# Tuning a minibinder against a bacterial isoleucine patch protein

A phenylalanine sits on a helix of our target, a bacterial carbonic anhydrase or acetyltransferase of the isoleucine patch superfamily. Around it lie tyrosines, greasy side chains and scattered charges, which a helical minibinder is modelled to cover. Every structure and outcome here is computed, and none has been checked by experiment.

Target: MYLMPGSNLLPYKGKTPKLAEGVFAASGAQLIGDLEVGRDSSFWFNTVARGDCYYIRIGERSNVQDGTVIHVTNSKHASIIGDDVTIGHGAVIHGCEIGNGCLVGMGAIIMDGAKIGERCLIGAGTLVPPGKSYPPESLIKGTPGKAVRALTDDELKFLKTSVDYYLDYKSHYVPHS

Starting binder: MTEEEKENKELLEIFIESFKHAAKSFEEAIEEAAGRGEELPEKESYFFLGFLAFDLKDIINTLKKMQ

This is the structural model for those sequences.
Amino acid sequence: MYLMPGSNLLPYKGKTPKLAEGVFAASGAQLIGDLEVGRDSSFWFNTVARGDCYYIRIGERSNVQDGTVIHVTNSKHASIIGDDVTIGHGAVIHGCEIGNGCLVGMGAIIMDGAKIGERCLIGAGTLVPPGKSYPPESLIKGTPGKAVRALTDDELKFLKTSVDYYLDYKSHYVPHS
Amino acid sequence: MTEEEKENKELLEIFIESFKHAAKSFEEAIEEAAGRGEELPEKESYFFLGFLAFDLKDIINTLKKMQ
Repeated sequence: MYLMPGSNLLPYKGKTPKLAEGVFAASGAQLIGDLEVGRDSSFWFNTVARGDCYYIRIGERSNVQDGTVIHVTNSKHASIIGDDVTIGHGAVIHGCEIGNGCLVGMGAIIMDGAKIGERCLIGAGTLVPPGKSYPPESLIKGTPGKAVRALTDDELKFLKTSVDYYLDYKSHYVPHS
Repeated sequence: MTEEEKENKELLEIFIESFKHAAKSFEEAIEEAAGRGEELPEKESYFFLGFLAFDLKDIINTLKKMQ
């Protein structure tokens, strides 16, 4: 793993973030407490993942882009993010479950108890209400977020492509050994 | 007003608002890079353009349904 100067890995009440091999954290990233992160996942500039009053789990090859905040609700709502998830700039991920392969658009807000099925595309600026569940391969947009249609093949490819782009981007910052 | 007409109007508003959010995000990314004396990397530009293209297709298709 590689933590850029200016990133912080902070314990909370005896729990320290557990980061697997290949994890990258950019400057300004704040990784706190009961946080577990799978292989090759990344936290970009000025992100916050704060597992203080409950836990955060993030799978493999997922990227958390600039300015995104991941938090939880004490003893009620953990944040659980799967493998191959892209979370765009400035999102708020709060006490929810995000299935594998999803793309969360920039500025989206996903609230407590929401459950997003696998390979969904959440549009930029979407507000996902508390407790709302969405089937796999849905296009989710609006305020409040609605499953407006199934994803097209091009959109499903775009979900995978976004993961590949961010794995490539982090290679510029991670020293080879 | 029919349920179909109401639904299409609602979808159109959703897709237009989504397009506005994606366009604003792209604009902010360009401005941030410019503030560093840089241009947005090509792959990052394609990422933003993908969002815009999907929204534009949905807007056009919804407009066609409303005619």

Each variant is compared with the template, the best design so far. Swapped residues belong to the binder, and the partners they touch belong to the target.

## Glu10→Asp and Ser18→Tyr

On the binder's first helix, Glu10 grazes Lys146 and Ser18 hydrogen-bonds to Lys141. Would these swaps raise or lower binding?

Prediction: Lower it sharply, most likely. No reliable pose emerges. Tyrosine may be too bulky for the serine's spot.

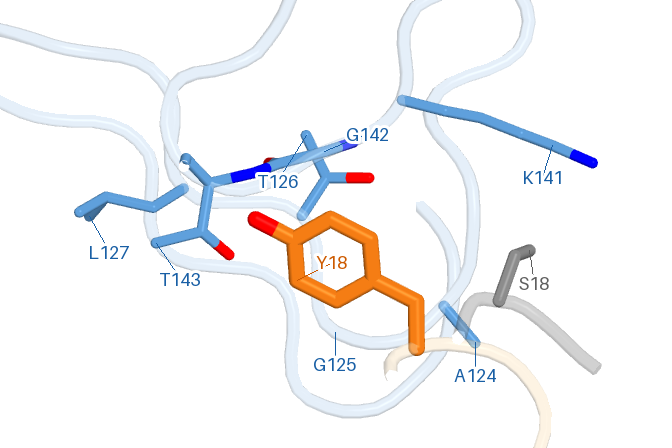
Ser18→Tyr on the template's pose near Lys141 and Ala124, with the old side chain gray, the new orange and the target blue. Only one of the repeated predictions is pictured each time, with dashes for its possible hydrogen bonds; a bond that most other predictions lack is treated as absent in the text.

## Glu10→Leu and Ala22→Lys

Glu10 only brushes Lys146, as Ala22 does Ala124. Does this variant outperform the template?

Prediction: No, it underperforms badly, with no dependable placement. A long lysine might crowd the target's Ala124 loop.

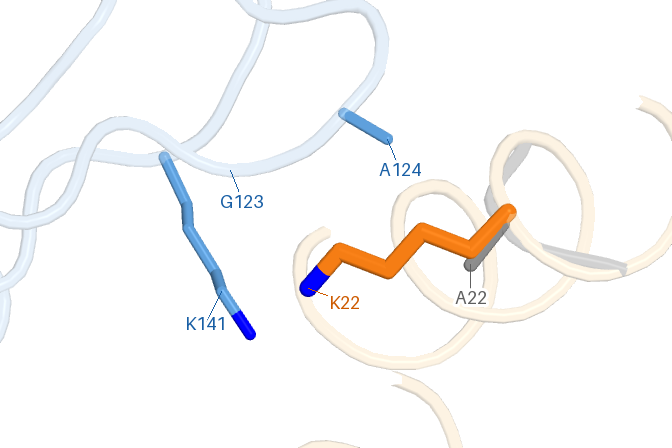
Ala22→Lys on the template's pose, near Gly123, Ala124 and Lys141.

## Phe15→Gln, Ala22→Ser and Phe48→Trp

Phe15 rests against Lys141 and Val148, Ala22 skims Ala124, and second-helix Phe48 leans on Met106. If we ordered this variant, should we expect better or worse binding?

Prediction: Worse; binding drops steeply. The pose is uncertain, perhaps because two packing residues change at once.

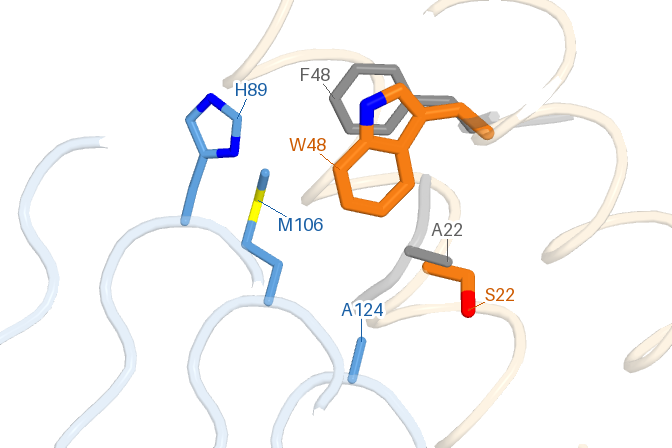
Phe48→Trp and Ala22→Ser, with His89, Met106 and Ala124.

## Ile14→Glu, Phe54→Tyr and Asp58→Gly

Ile14 lies along Lys141, Phe54 covers Asp154, Glu155 and Phe158, and Asp58 pairs with Arg149, close to like-charged Glu155. Does the variant hold on as well as before?

Prediction: No, far less well, and it finds no clear pose. Glycine cannot form the salt bridge and may loosen the helix, though the other swaps could matter too.

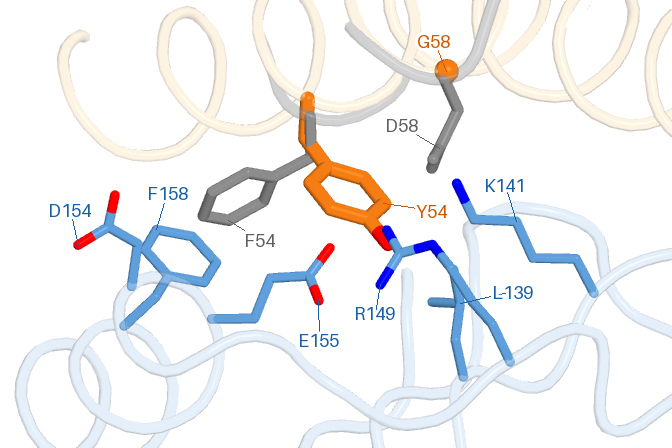
Phe54→Tyr and Asp58→Gly on the template's pose, near Arg149, Glu155 and Phe158.

## Phe48→Lys and Asp58→Asn

Phe48 contacts Met106, and Asp58 forms a salt bridge with Arg149. True or false: these swaps would boost affinity.

Prediction: False; affinity falls a long way, and no convincing complex appears. Adding charge at a greasy contact and removing it from an ion pair could both hurt.

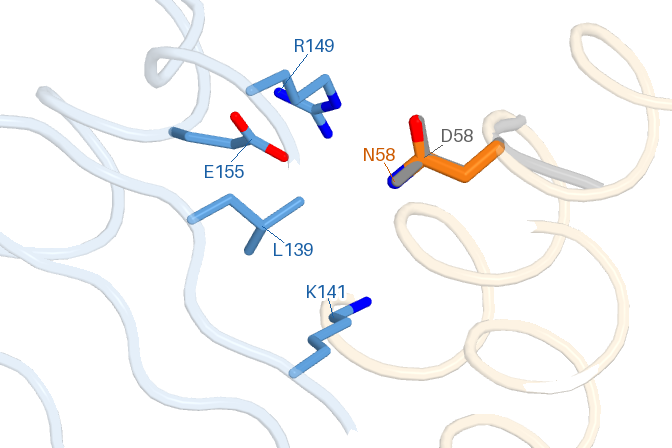
Asp58→Asn on the template's pose, near Lys141, Arg149 and Glu155.

## Phe47→Gln and Gly50→Lys

On the second helix, Phe47 touches Thr86, Leu103, Phe158 and Ser162, while Gly50 hardly reaches Phe158. Can this variant out-bind the template?

Prediction: Yes, it can, and it becomes the template. Gln47 hydrogen-bonds to Ser162 and meets Phe158 and Tyr165. Lys50 lies against Phe158, plausibly filling space that glycine leaves empty. Either swap could be responsible.

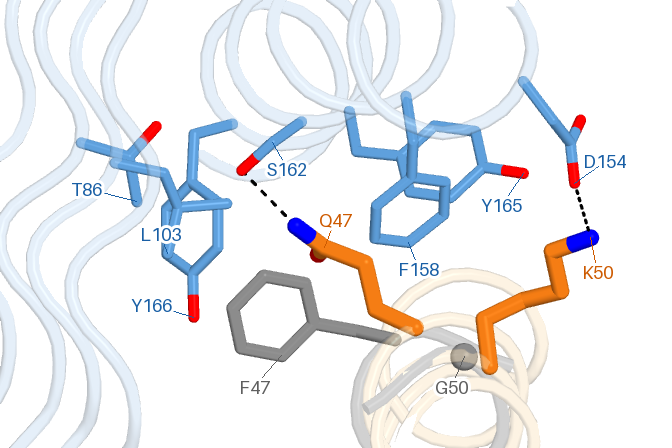
Phe47→Gln and Gly50→Lys, with Phe158, Ser162 and Tyr165.

## Glu44→Arg and Phe51→Arg

Glu44 now hydrogen-bonds to His89 and Tyr166 and touches Tyr169, while Phe51 sits against Leu103 and Phe158. Would two arginines raise or lower binding?

Prediction: Lower it greatly, most likely. The model cannot place the binder with confidence. Position 44 loses its hydrogen-bond acceptor, and a charge at 51 probably suits its oily neighbors poorly.

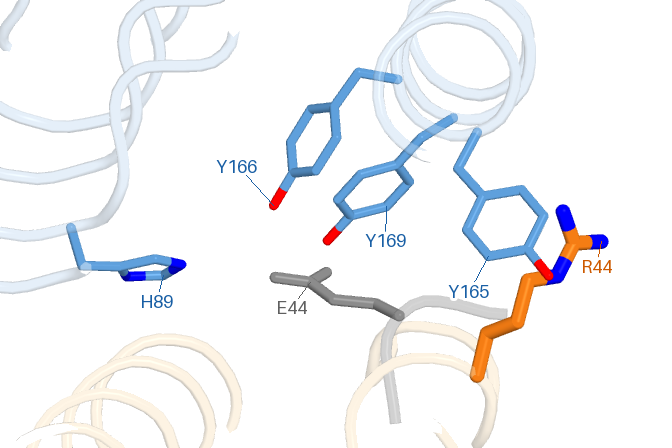
Glu44→Arg on the template's pose, near His89, Tyr166 and Tyr169.

## Arg36→Lys and Phe48→Met

Arg36 touches the target's Phe45 and pairs with the target's Asp66; Phe48 rests on Met106. Does this conservative variant outperform the template?

Prediction: No, it underperforms. Met48 still reaches Met106, but Lys36 finds no lasting partner. The binder's Glu32 and Glu44 also lose hydrogen bonds to His89 and Tyr166, so weaker polar contacts may be the cost.

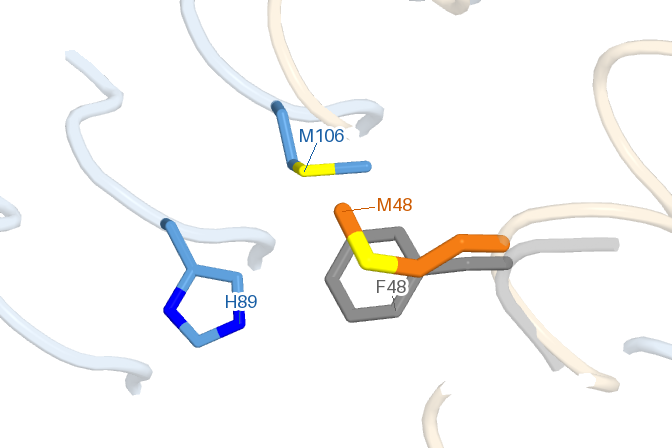
Phe48→Met, with His89 and Met106.

## Gln47→Asp and Asp58→Glu

Gln47 bonds to Ser162 beside Phe158 and Tyr165, and Asp58 pairs with Arg149. Should we expect better or worse binding if we order this one?

Prediction: Worse; binding plunges, and the pose is unresolved. Burying aspartate among aromatic rings is likely costly.

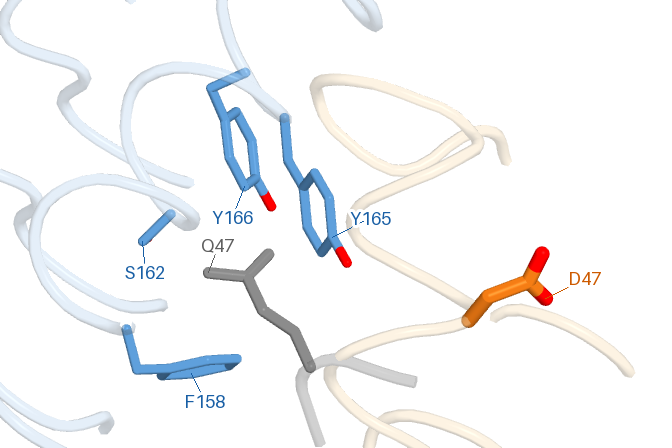
Gln47→Asp on the template's pose, near Phe158, Ser162 and Tyr165.

## Glu38→Phe and Asp58→Glu

Glu38, in the binder's loop, grazes Tyr173, while Asp58 sits by Arg149 and Glu155. Does this variant keep its grip?

Prediction: No, it holds on much less well, with no trustworthy pose. Both Glu58 variants fare badly, hinting that the longer acid fits poorly, though it is never tested alone.

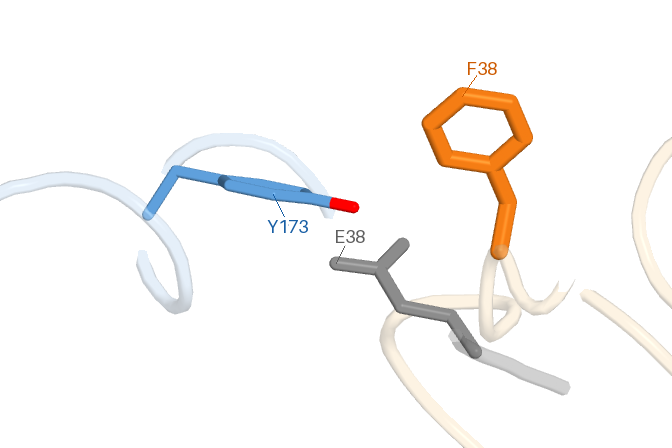
Glu38→Phe on the template's pose, near Tyr173.

## His21→Asn and Phe51→Leu

His21 lies over Ala124 and Gly125, and Phe51 against Leu103 and Phe158. True or false: these smaller side chains would boost affinity.

Prediction: True, affinity goes up, and both swaps carry forward. Asn21 hydrogen-bonds to the backbone of Ala124, while Leu51 keeps the Phe158 contact. A short amide seems well suited to a loop with accessible backbone, though the credit may be shared.

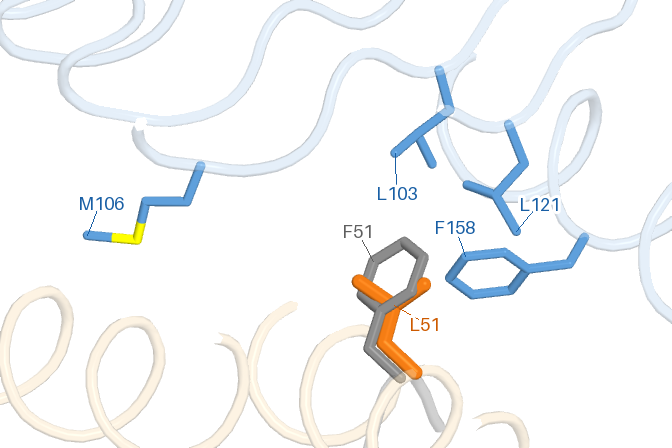
Phe51→Leu, with Leu103, Met106, Leu121 and Phe158.

## Glu28→Val, Tyr46→Asn and Phe54→Met

Glu28 skims Met106, Tyr46 leans on Tyr165, and Phe54 spans Asp154, Glu155 and Phe158. Can the variant out-bind the template?

Prediction: No, it falls far short and has no settled pose. Removing two rings may strip too much packing from the target's helix.

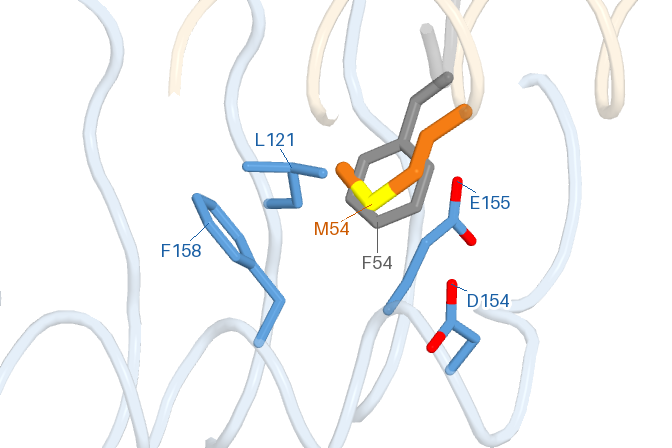
Phe54→Met on the template's pose, near Asp154, Glu155 and Phe158.

## Phe15→His and Ser25→Ala

Phe15 covers Lys141 and Val148, and Ser25 touches Met106. Would these swaps raise or lower binding?

Prediction: Raise it, most likely, so this is the new template. His15 hydrogen-bonds to Lys141 while still lying against it, and Ala25 offers Met106 a nonpolar, helix-friendly partner. The binder's Ser18 loses its bond to Lys141, but Asp58 gains a salt bridge there. Both swaps plausibly help.

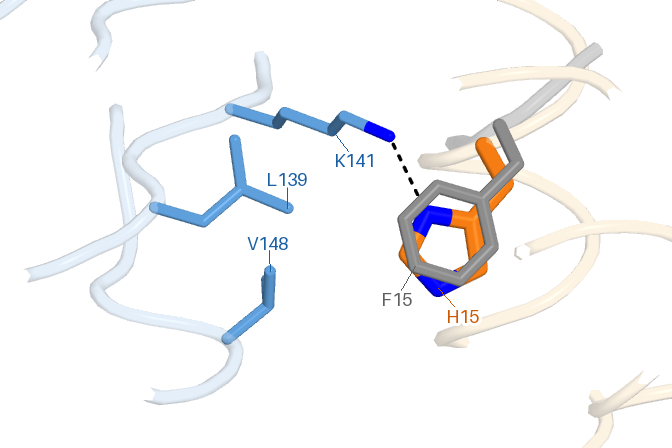
Phe15→His, with Leu139, Lys141 and Val148.

## Leu11→Phe and Lys43→Arg

Leu11 rests on Val148, and Lys43 on Tyr165. Does this bulkier variant outperform the template?

Prediction: No, it underperforms. Both new residues keep the same partners, so the contacts leave the drop unexplained.

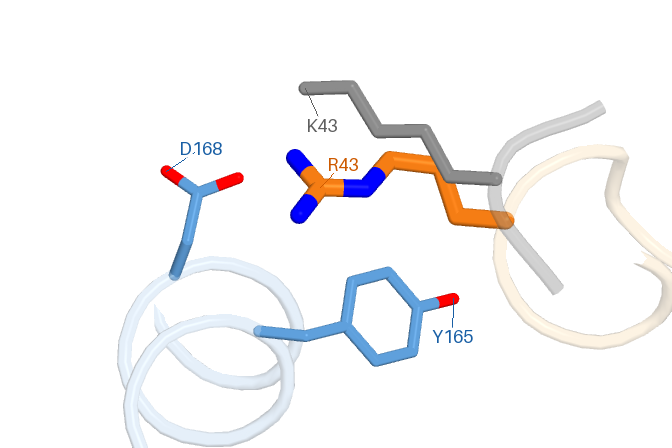
Lys43→Arg, with Tyr165 and Asp168.

## Glu10→Asp and Asp55→Glu

Glu10 now forms a salt bridge with Lys146, as Asp55 does with Lys141. Would ordering this variant get us better or worse binding?

Prediction: Neither, it's about the same, and the template stays. Glu55 keeps its bridge, while Asp10 has no stable contact. The Lys146 pairing looks dispensable, which points toward Tyr18 as the first variant's problem.

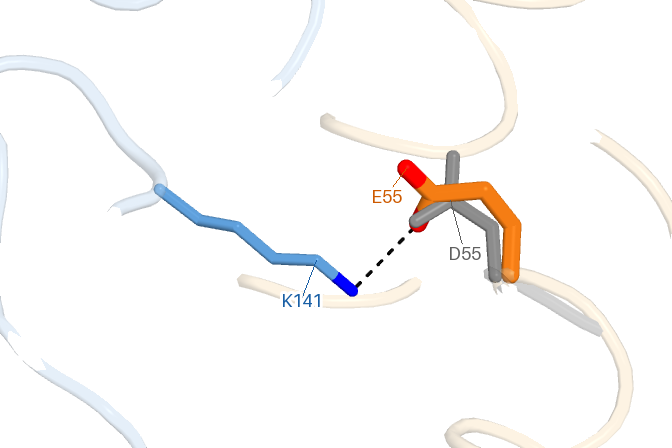
Asp55→Glu, with Lys141.

## Ala25→Gly and Leu51→Ile

Ala25 touches Met106, and Leu51 touches Phe158. Does the variant hold on as well as before?

Prediction: Yes, just as well, leaving the template unchanged. Gly25 scarcely reaches Met106, but Ile51 still meets Phe158. Position 51 seems to accept either branched hydrocarbon.

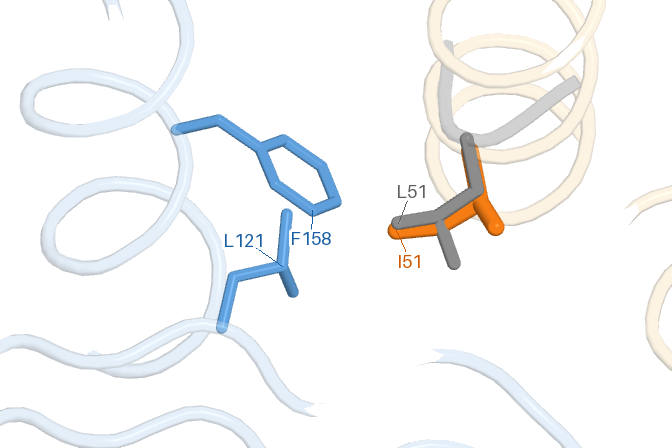
Leu51→Ile, with Leu121 and Phe158.

## Glu32→Arg, Gln47→Ile and Phe54→Ile

Glu32 now lacks a regular partner, Gln47 lies against Phe158 and Tyr165, and Phe54 covers Asp154, Glu155 and Phe158. True or false: these swaps would boost affinity.

Prediction: True, affinity rises, and all three carry forward. Ile47 nestles among Phe158, Ser162, Tyr165 and Tyr166, Ile54 keeps Glu155 and Phe158, and Arg32 just brushes His89. The binder's Tyr46 also reaches Phe158, and its Lys43 pairs with Asp168 again. Compact nonpolar side chains may let the helices sit more snugly.

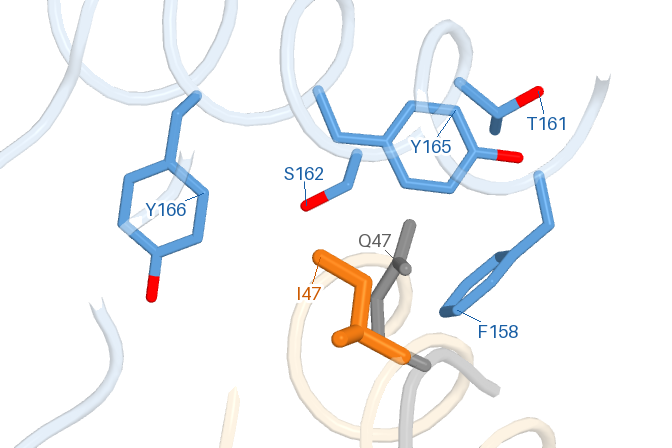
Gln47→Ile, with Phe158, Ser162, Tyr165 and Tyr166.

## Ala25→Glu, Lys43→Arg and Leu51→Arg

Ala25 meets Met106, Lys43 touches Tyr165 and pairs with Asp168, and Leu51 contacts Leu121 and Phe158. Can this variant out-bind the template?

Prediction: No, it falls well short. Arg43 keeps its partners and adds Tyr169, but Arg51 loses Leu121, and Glu25 sits against Met106. Charges on this greasy patch are the likely problem.

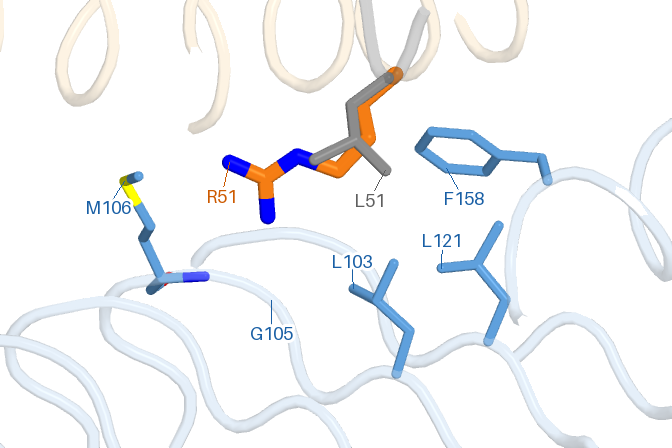
Leu51→Arg, with Leu103, Met106, Leu121 and Phe158.

## What this target wants

The best design carries His15, Asn21, Ala25, Arg32, Ile47, Lys50, Leu51 and Ile54. It is predicted to bind far better than the start, with a confidently modelled interface.

Final binder: MTEEEKENKELLEIHIESFKNAAKAFEEAIERAAGRGEELPEKESYIFLKLLAIDLKDIINTLKKMQ

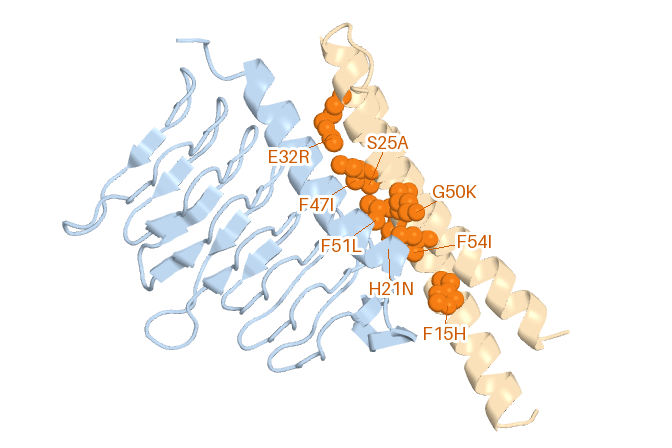
The final complex, target pale blue and binder pale orange, with side chains changed from the start as orange spheres.

The predictions favor surrounding the target's Phe158 with branched nonpolar side chains at binder positions 47, 51 and 54, flanked by Tyr46 and Lys50, which also pairs with the target's Asp154. The target's Met106 suits phenylalanine at 48 and something small at 25.

Polar contacts complete the site. The predictions favor meeting the target's Lys141 with histidine at 15 and an acid at 55, with Asp58 bridging both Lys141 and Arg149. The binder's Asn21 bonds to the target's Ala124 backbone, and its Lys43 pairs with the target's Asp168.

They disfavor charges at binder positions 25, 47, 48 and 51, bulk at 18 and 22, and replacing Asp58. Since every variant combines swaps, these preferences remain inferences.